Reshaping a minibinder against a Megamimivirinae ankyrin repeat protein

The site on this target, an ankyrin repeat protein from Megamimivirinae, poses a problem of mixed chemistry. Its helices and loops place aromatic and aliphatic side chains beside amides, hydroxyls and charges. A binder has to cover the oily groups without stranding the polar ones, which give up their hydrogen bonds to water when buried.

The target sequence, which may be one domain of the protein, is: MNYSETFFDQVSIKGNVKLLKCWLDSGLELKYTNIAFEFAESPEVLQWWLDSGLKIIYEDLDEYLHNEDIDMLNVWSKSGLPLIFSKNTSPIQSEEIIQWCIKNKVSKKVYMKKK

The starting design, a minibinder of 92 residues, is: GKLKLSSSEIFILVQKFLFANEELFDLEDSDLIKIAKDENGNDVKLDIRIEREIDKNGEPYKEIYVYVPDSGVSLFFTRDELEILRFLIERQ

Modelled complex:
Amino acid sequence: MNYSETFFDQVSIKGNVKLLKCWLDSGLELKYTNIAFEFAESPEVLQWWLDSGLKIIYEDLDEYLHNEDIDMLNVWSKSGLPLIFSKNTSPIQSEEIIQWCIKNKVSKKVYMKKK
Amino acid sequence: GKLKLSSSEIFILVQKFLFANEELFDLEDSDLIKIAKDENGNDVKLDIRIEREIDKNGEPYKEIYVYVPDSGVSLFFTRDELEILRFLIERQ
Repeated sequence: MNYSETFFDQVSIKGNVKLLKCWLDSGLELKYTNIAFEFAESPEVLQWWLDSGLKIIYEDLDEYLHNEDIDMLNVWSKSGLPLIFSKNTSPIQSEEIIQWCIKNKVSKKVYMKKK
Repeated sequence: GKLKLSSSEIFILVQKFLFANEELFDLEDSDLIKIAKDENGNDVKLDIRIEREIDKNGEPYKEIYVYVPDSGVSLFFTRDELEILRFLIERQ
């Protein structure tokens, strides 16, 4: 459900830090889901969340791996939060992403081809 | 990496377009193609769908979906959500 109580998720995914700050300061009810974090497209937005003290909700980071979004992956790895990936993802072919996975001790089951 | 409008720039473009075209929420279920302008005056194509929906409490509302083919960005807003954005922007 992406449109009713997930409006803030859209601001997180596609918006900017100015809108996020205005919302936080407004006193309006703060509603968001794991979508705000799993599909964020801006490292600046994700860093804003990490600095905010608000609860960070996510099940996995598969979308960033699939999109080969090294900038977002680096923000997550520096955050100290668990790097959670599904074991059933397609094999990663980007050498840069593979090296990121090795550096960050991501399980081989995540980025290597399964028979 | 190529330089294009970022997702946040597209978000702002779409919200500004919808602010200027609030009468779209008065339409029946519709599919439209519209042209918005970016900050540099360039045309940006918007594929717009307006449809009636039901929330989790059974209350009807209208939603506007906006797809931007040039960027692959999709956004969706209700009228209430646009009013929240207007309120937030006016406080900046």

Every structure and binding outcome here comes from computer prediction, and none has been measured in an assay. All substitutions are in the binder, and each design is made from the current lead and compared with it. The first lead is the starting design, which has no reliably predicted position on the target.

Design 1. Q15R places a long, positively charged side chain in the binder's first helix, where Gln15 has no dependable contacts. The predicted verdict on Q15R is reduced binding. The variant also fails to settle on the target, so no particular interaction can be blamed, and the starting design remains the lead.

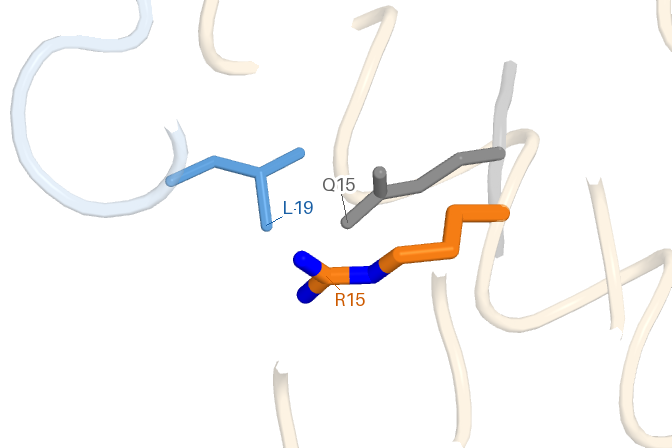
Q15R is shown near the target's Leu19, with the old side chain gray, the new one orange and target residues blue, as in all the close-ups. Throughout, dashed lines are the polar contacts of just the one model drawn; the text goes by what most predictions agree on, which may be fewer bonds.

Design 2. L88S/Q92L trades a leucine in the third helix for a small hydroxyl and makes the terminal glutamine hydrophobic. Neither original residue has an established partner. Introducing L88S/Q92L is expected to lower binding to the target. The placement stays uncertain, the two effects cannot be separated, and the pair is dropped.

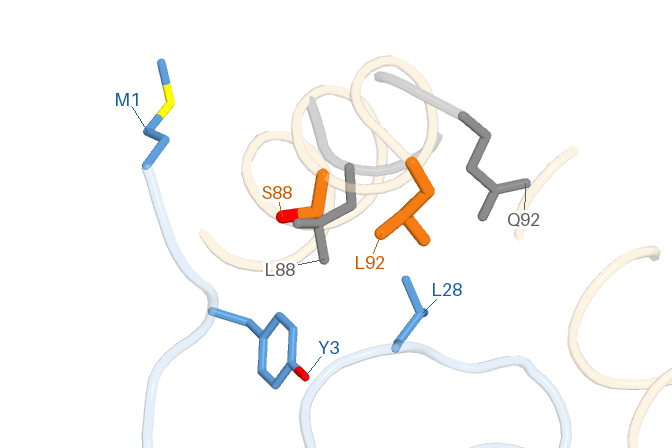
L88S/Q92L is shown with the target's Met1, Tyr3 and Leu28, the old binder laid onto the new pose.

Design 3. S7V/L88K removes a hydroxyl from the first helix and adds a charge to the third, again at positions without trustworthy contacts. In the S7V/L88K variant, the modelled bond with the target is weaker than in the current lead. No credible complex emerges to explain why, and neither substitution is kept.

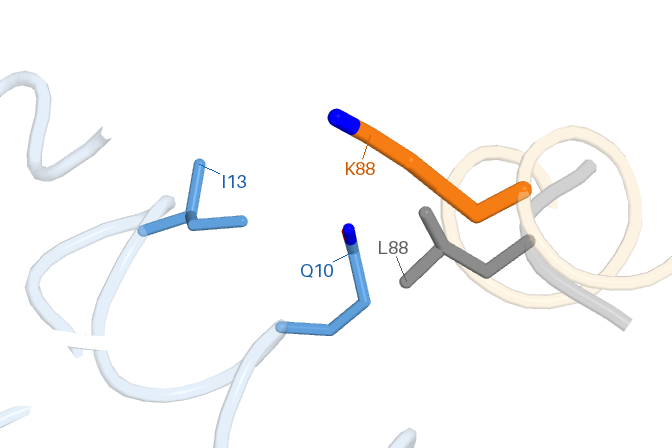
L88K is shown with the target's Gln10 and Ile13, the old binder laid onto the new pose.

Design 4. E81L/Q92H replaces an acid in the third helix with leucine and the terminal amide with histidine. What Glu81 and Gln92 touch in the lead is unknown. Predicted affinity for the target decreases following E81L/Q92H. The binder still finds no definite position, and the lead is unchanged.

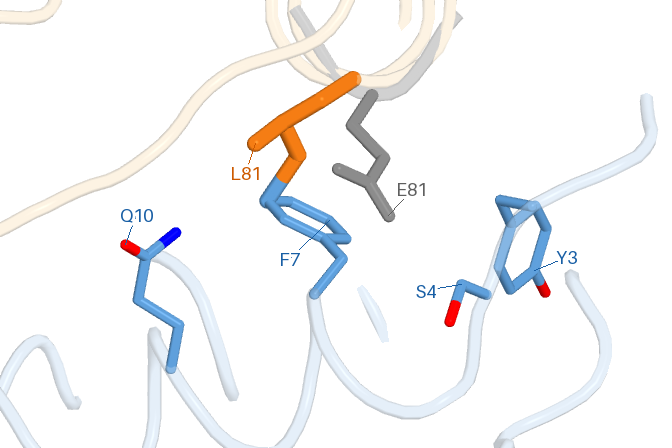
E81L is shown with the target's Tyr3, Ser4, Phe7 and Gln10.

Design 5. L88F keeps the position hydrophobic but exchanges Leu88, whose partners are undefined, for an aromatic ring. Computed engagement of the target by the L88F variant wanes. Without a reliable complex the cause stays open, but extra hydrophobic bulk here is not enough to anchor this binder. Leucine stays.

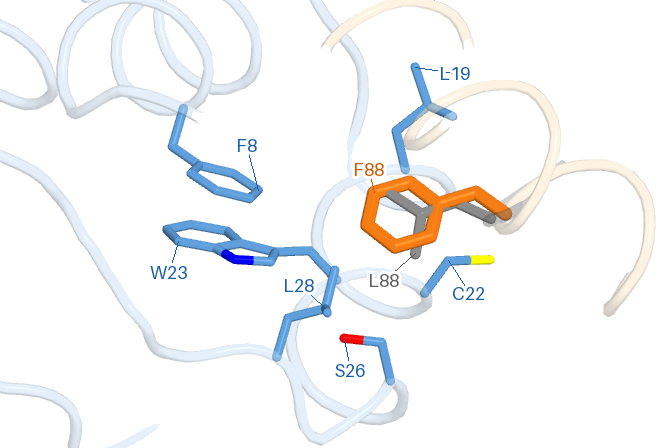
L88F is shown with the target's Phe8, Leu19, Cys22, Trp23, Ser26 and Leu28.

Design 6. F11Y/E81V adds a hydroxyl to a ring in the first helix and puts a branched hydrocarbon in the third. Neither Phe11 nor Glu81 has contacts that can be trusted. F11Y/E81V is predicted to impair binding to the target. The complex remains ill defined. Both hydrophobic replacements of Glu81 have lost ground, though each came with another change, and this pair too is discarded.

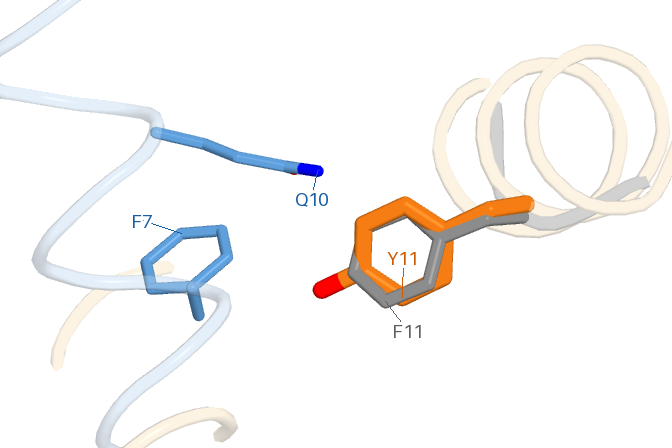
F11Y is shown with the target's Phe7 and Gln10, the old binder laid onto the new pose.

Design 7. F76K/I89V exchanges an aromatic residue in the fourth strand for lysine and shortens an isoleucine in the third helix. Neither old residue has a known partner. The predicted verdict on F76K/I89V is improved binding. The binder now takes a definite position, with the backbone of Lys76 hydrogen bonded to the target's Gln10 and Val89 grazing the target's Leu19. A backbone bond does not require lysine, so the gain may reflect how the whole strand sits, and neither substitution can be credited alone. This becomes the current lead.

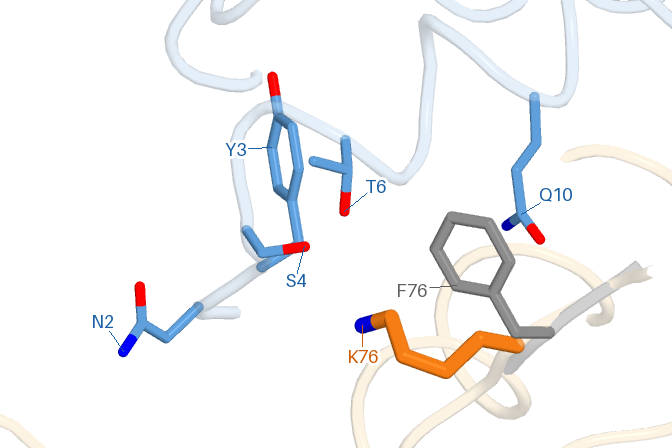
F76K is shown with the target's Asn2, Tyr3, Ser4, Thr6 and Gln10.

Design 8. E83K/L85S makes two changes in the third helix. Glu83 has no lasting contact with the target, while Leu85 rests against the target's Phe7 and Leu19. Introducing E83K/L85S is expected to lower binding sharply. The defined placement disappears. Losing leucine's hydrophobic contact may be costly in this lead, although the charge reversal could also contribute. Both are rejected.

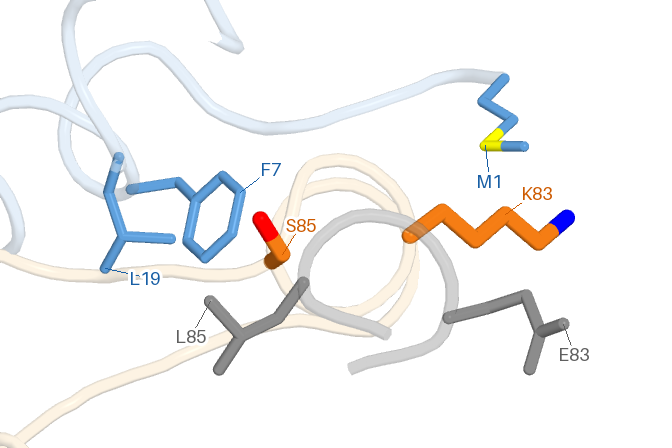
L85S and E83K are shown with the target's Met1, Phe7 and Leu19, the variant laid onto the earlier design's pose.

Design 9. I12D/L85S combines the same serine with an acid in the first helix. Ile12 makes no consistent target contact, and Leu85 lies on the target's Phe7 and Leu19. In the I12D/L85S variant, the modelled bond with the target is far weaker than in the current lead. Again there is no reliable complex. Suspicion falls on the shared L85S, though it has not been tested alone, and the lead stands.

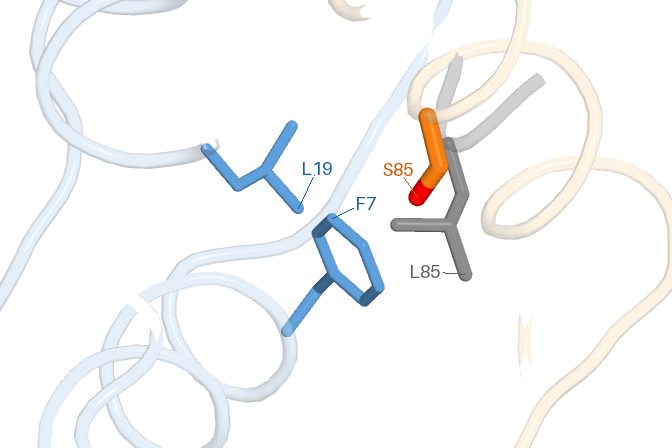
L85S is shown with the target's Phe7 and Leu19.

Design 10. D43E/D55Q lengthens one acid and neutralizes another in the second strand, where neither aspartate steadily touches the target. Predicted affinity following D43E/D55Q is roughly maintained. The new side chains also make no steady contact, which probably explains the tolerance. Elsewhere, the binder's Ser7 trades a hydrogen bond to the target's Glu41 for one to the backbone of the target's Lys14. The pair is not carried forward.

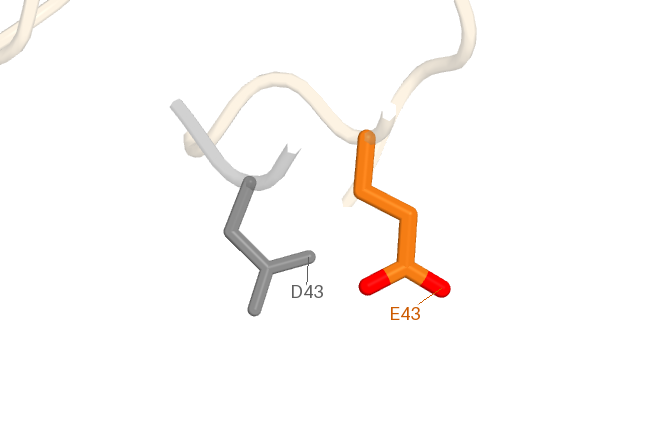
D43E is shown with no target residue close enough to be drawn.

Design 11. I12D is now made alone, putting a carboxylate in place of an isoleucine that has no regular target partner. Computed engagement of the target by the I12D variant wanes. The placement becomes uncertain, which the old contacts do not explain, and the substitution is set aside. The loss is smaller than with I12D/L85S, suggesting that serine adds its own penalty in this background.

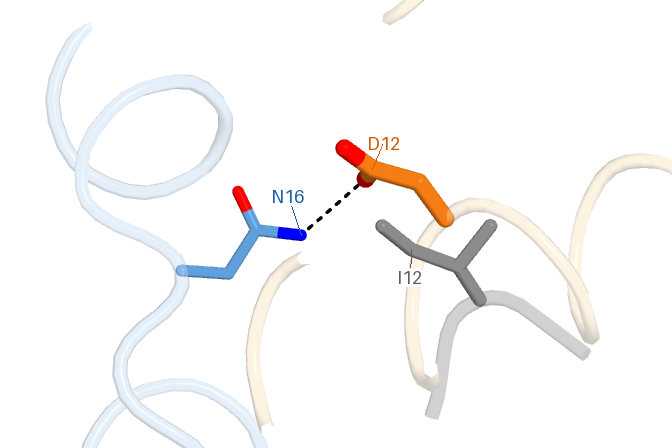
I12D is shown with the target's Asn16.

Design 12. L75E/Q92I alters two residues at the interface. Leu75, in the fourth strand, leans on the target's Gln10 and Lys14, and the terminal Gln92 lies against the target's Cys22. L75E/Q92I is predicted to impair binding severely. No dependable complex remains. Glutamate might seem a natural partner for lysine, but leucine may serve better by covering the hydrocarbon stems of these polar side chains. Q92I could equally be responsible, and neither is kept.

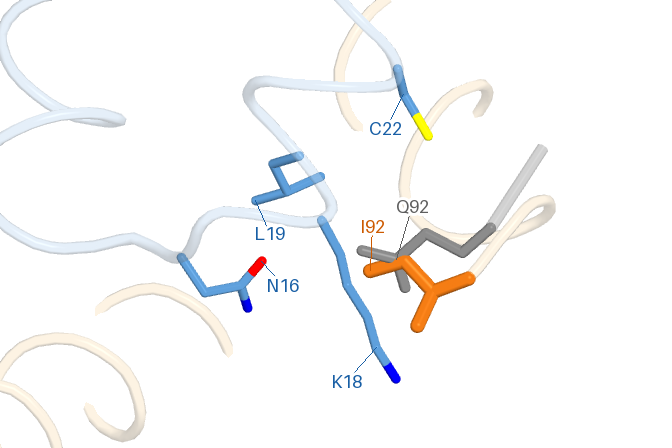
Q92I is shown with the target's Asn16, Lys18, Leu19 and Cys22, the variant laid onto the earlier design's pose.

Design 13. Q15M/L85S changes two residues facing the same target patch. Gln15 brushes the target's Leu19, and Leu85 sits against both Leu19 and Phe7. The predicted verdict on Q15M/L85S is greatly improved binding. Met15 still only brushes Leu19, but Ser85 forms a hydrogen bond to the target's Trp23, whose ring NH is a natural donor.

The interface also shifts. The binder's Phe11 and Tyr61 gain packing on the target's Asn16 and Asn2, respectively, and its Ser8 exchanges a backbone-to-backbone bond with the target's Lys14 for one from its side chain. The binder's Val73 and Ile84 lose contact with the target's Lys14 and Tyr3, respectively. Since L85S fares badly in its other pairings, methionine may permit a seating in which serine becomes useful, though neither change is isolated. The pair enters the current lead.

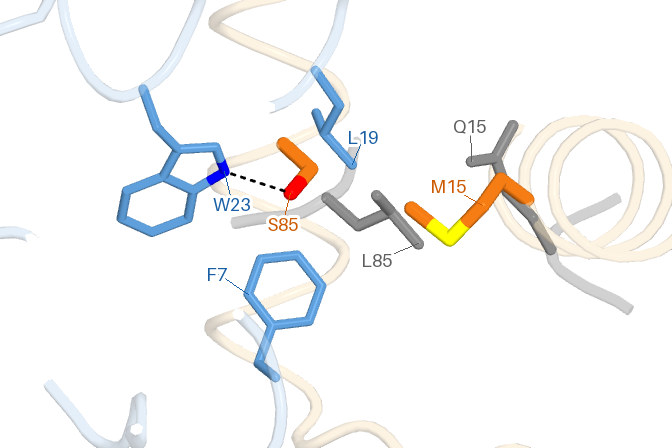
L85S and Q15M are shown with the target's Phe7, Leu19 and Trp23.

Design 14. R79K keeps the positive charge at a position in the third helix where Arg79 has no persistent target contact. Introducing R79K is expected to lower binding steeply. Lysine makes no steady contact either, but the neighboring Thr78 loses its packing on the target's Asn2. Arginine may support the local binder structure, although the contacts hardly account for so large a loss. Arg79 is retained.

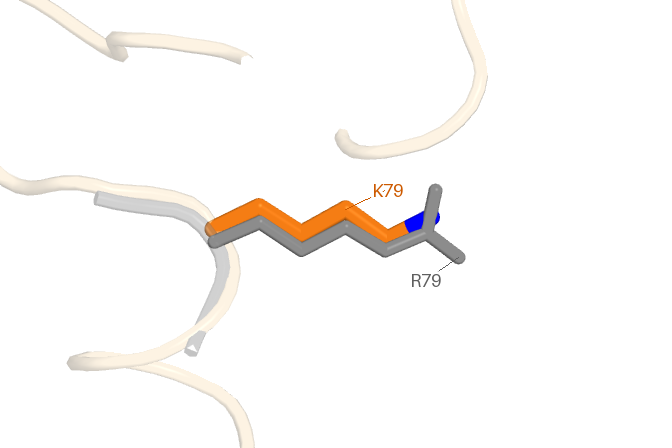
R79K is shown with no target residue close enough to be drawn.

Design 15. D55N/F77V removes a charge from the second strand and a ring from the fourth. Asp55 just reaches the target's Asn2, while Phe77 packs against the target's Phe7. In the D55N/F77V variant, the modelled bond with the target is much weaker than in the current lead. The binder loses its defined position. Valine is probably too short to replace the contact between rings, though D55N may share the blame. The lead is unchanged.

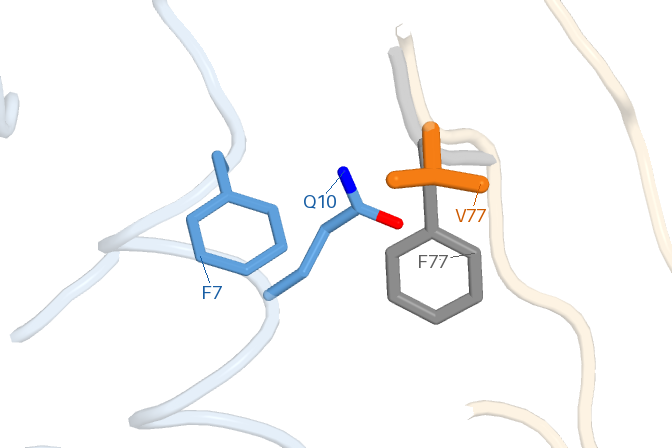
F77V is shown with the target's Phe7 and Gln10.

Design 16. Y61R/V89A replaces a ring in the third strand with a flexible cation and trims a side chain in the third helix. Tyr61 rests on the target's Asn2, and Val89 lightly touches the target's Leu19 and Cys22. Predicted affinity following Y61R/V89A decreases markedly. The complex is no longer reliably placed. Either the flat tyrosine surface or the valine's bulk may be needed, and both old residues stay.

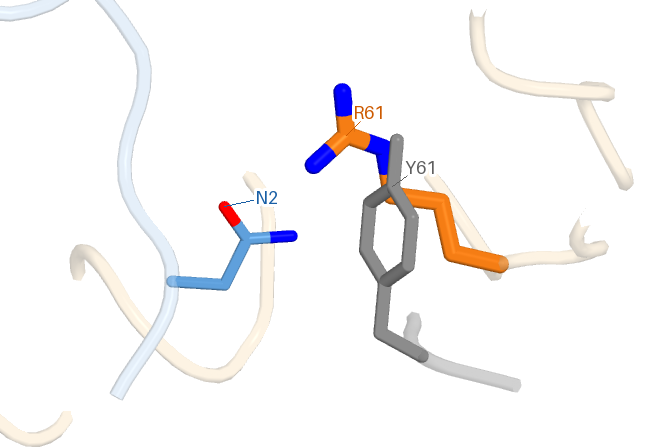
Y61R is shown with the target's Asn2.

Design 17. I12D is tried again, now in a lead carrying Q15M/L85S, where Ile12 skims the target's Asn16. Computed engagement of the target by the I12D variant intensifies. Asp12 forms a hydrogen bond to Asn16, whose amide can donate to a carboxylate. The same substitution loses ground in design 11, so its value probably depends on the first helix already sitting within reach of this partner. It is carried forward.

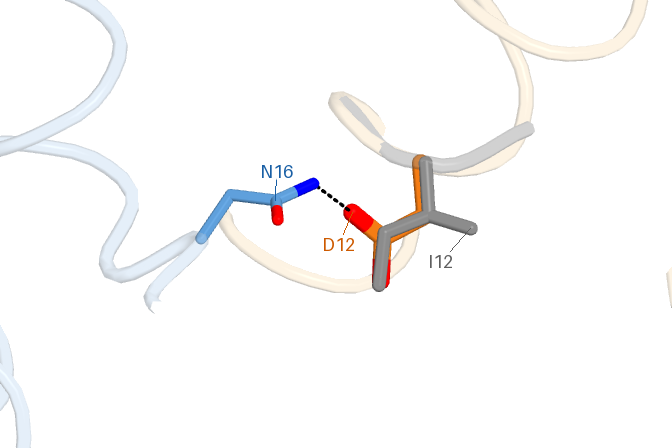
I12D is shown with the target's Asn16.

The best design overall is design 17, which carries I12D/Q15M/F76K/L85S/I89V. It is predicted to bind far better than the starting design, with a confidently modelled interface.

Its sequence is: GKLKLSSSEIFDLVMKFLFANEELFDLEDSDLIKIAKDENGNDVKLDIRIEREIDKNGEPYKEIYVYVPDSGVSLKFTRDELEISRFLVERQ

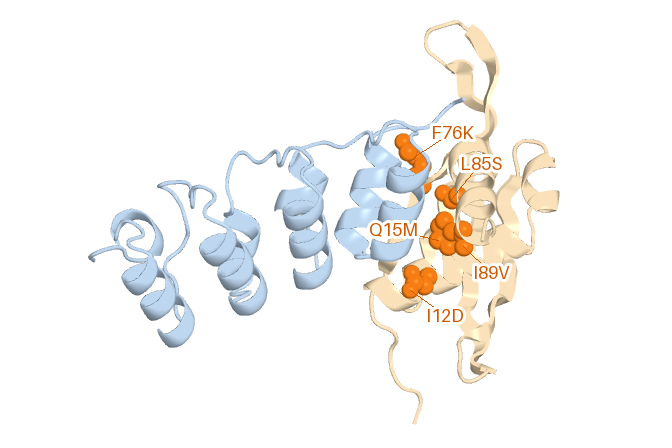
The whole final complex is shown with the target pale blue, the binder pale orange and the side chains that differ from the start as orange spheres.

On this target, the predictions favor hydrophobic packing interspersed with well placed hydrogen bonds. In the binder's first helix, that means small polar groups around an aromatic ring. Ser7 bonds to the target's Lys14 and Glu41, Ser8 to the Lys14 backbone and Asp12 to Asn16, while Phe11 covers the target's Val11, Lys14 and Asn16.

The binder's strands supply rings, with Phe77 on the target's Phe7 and Tyr61 on its Asn2. Lys76 packs on the target's Thr6 and bonds through its backbone to Gln10, and Thr78 bonds to the backbone of the target's Asn2.

In the third helix, the favored pattern starts with acids, Asp80 bonding to the backbone of the target's Asn2, and Glu81 bonding to its Ser4 while lying against Tyr3 and Phe7. Around the target's Trp23 come the aliphatic Ile84 and Leu88, the latter also reaching Cys22 and Ser26, and the hydroxyl of Ser85. Many of these preferences rest on the final model and have no isolated test.

The predictions argue against lysine at binder position 79 and, less directly, against losing the rings at 61 and 77, charging Leu75, or replacing Glu81 or Leu88. They favor Ser85 only together with Met15, and Asp12 only once that pair is present, so these polar residues are best treated as a set with the methionine.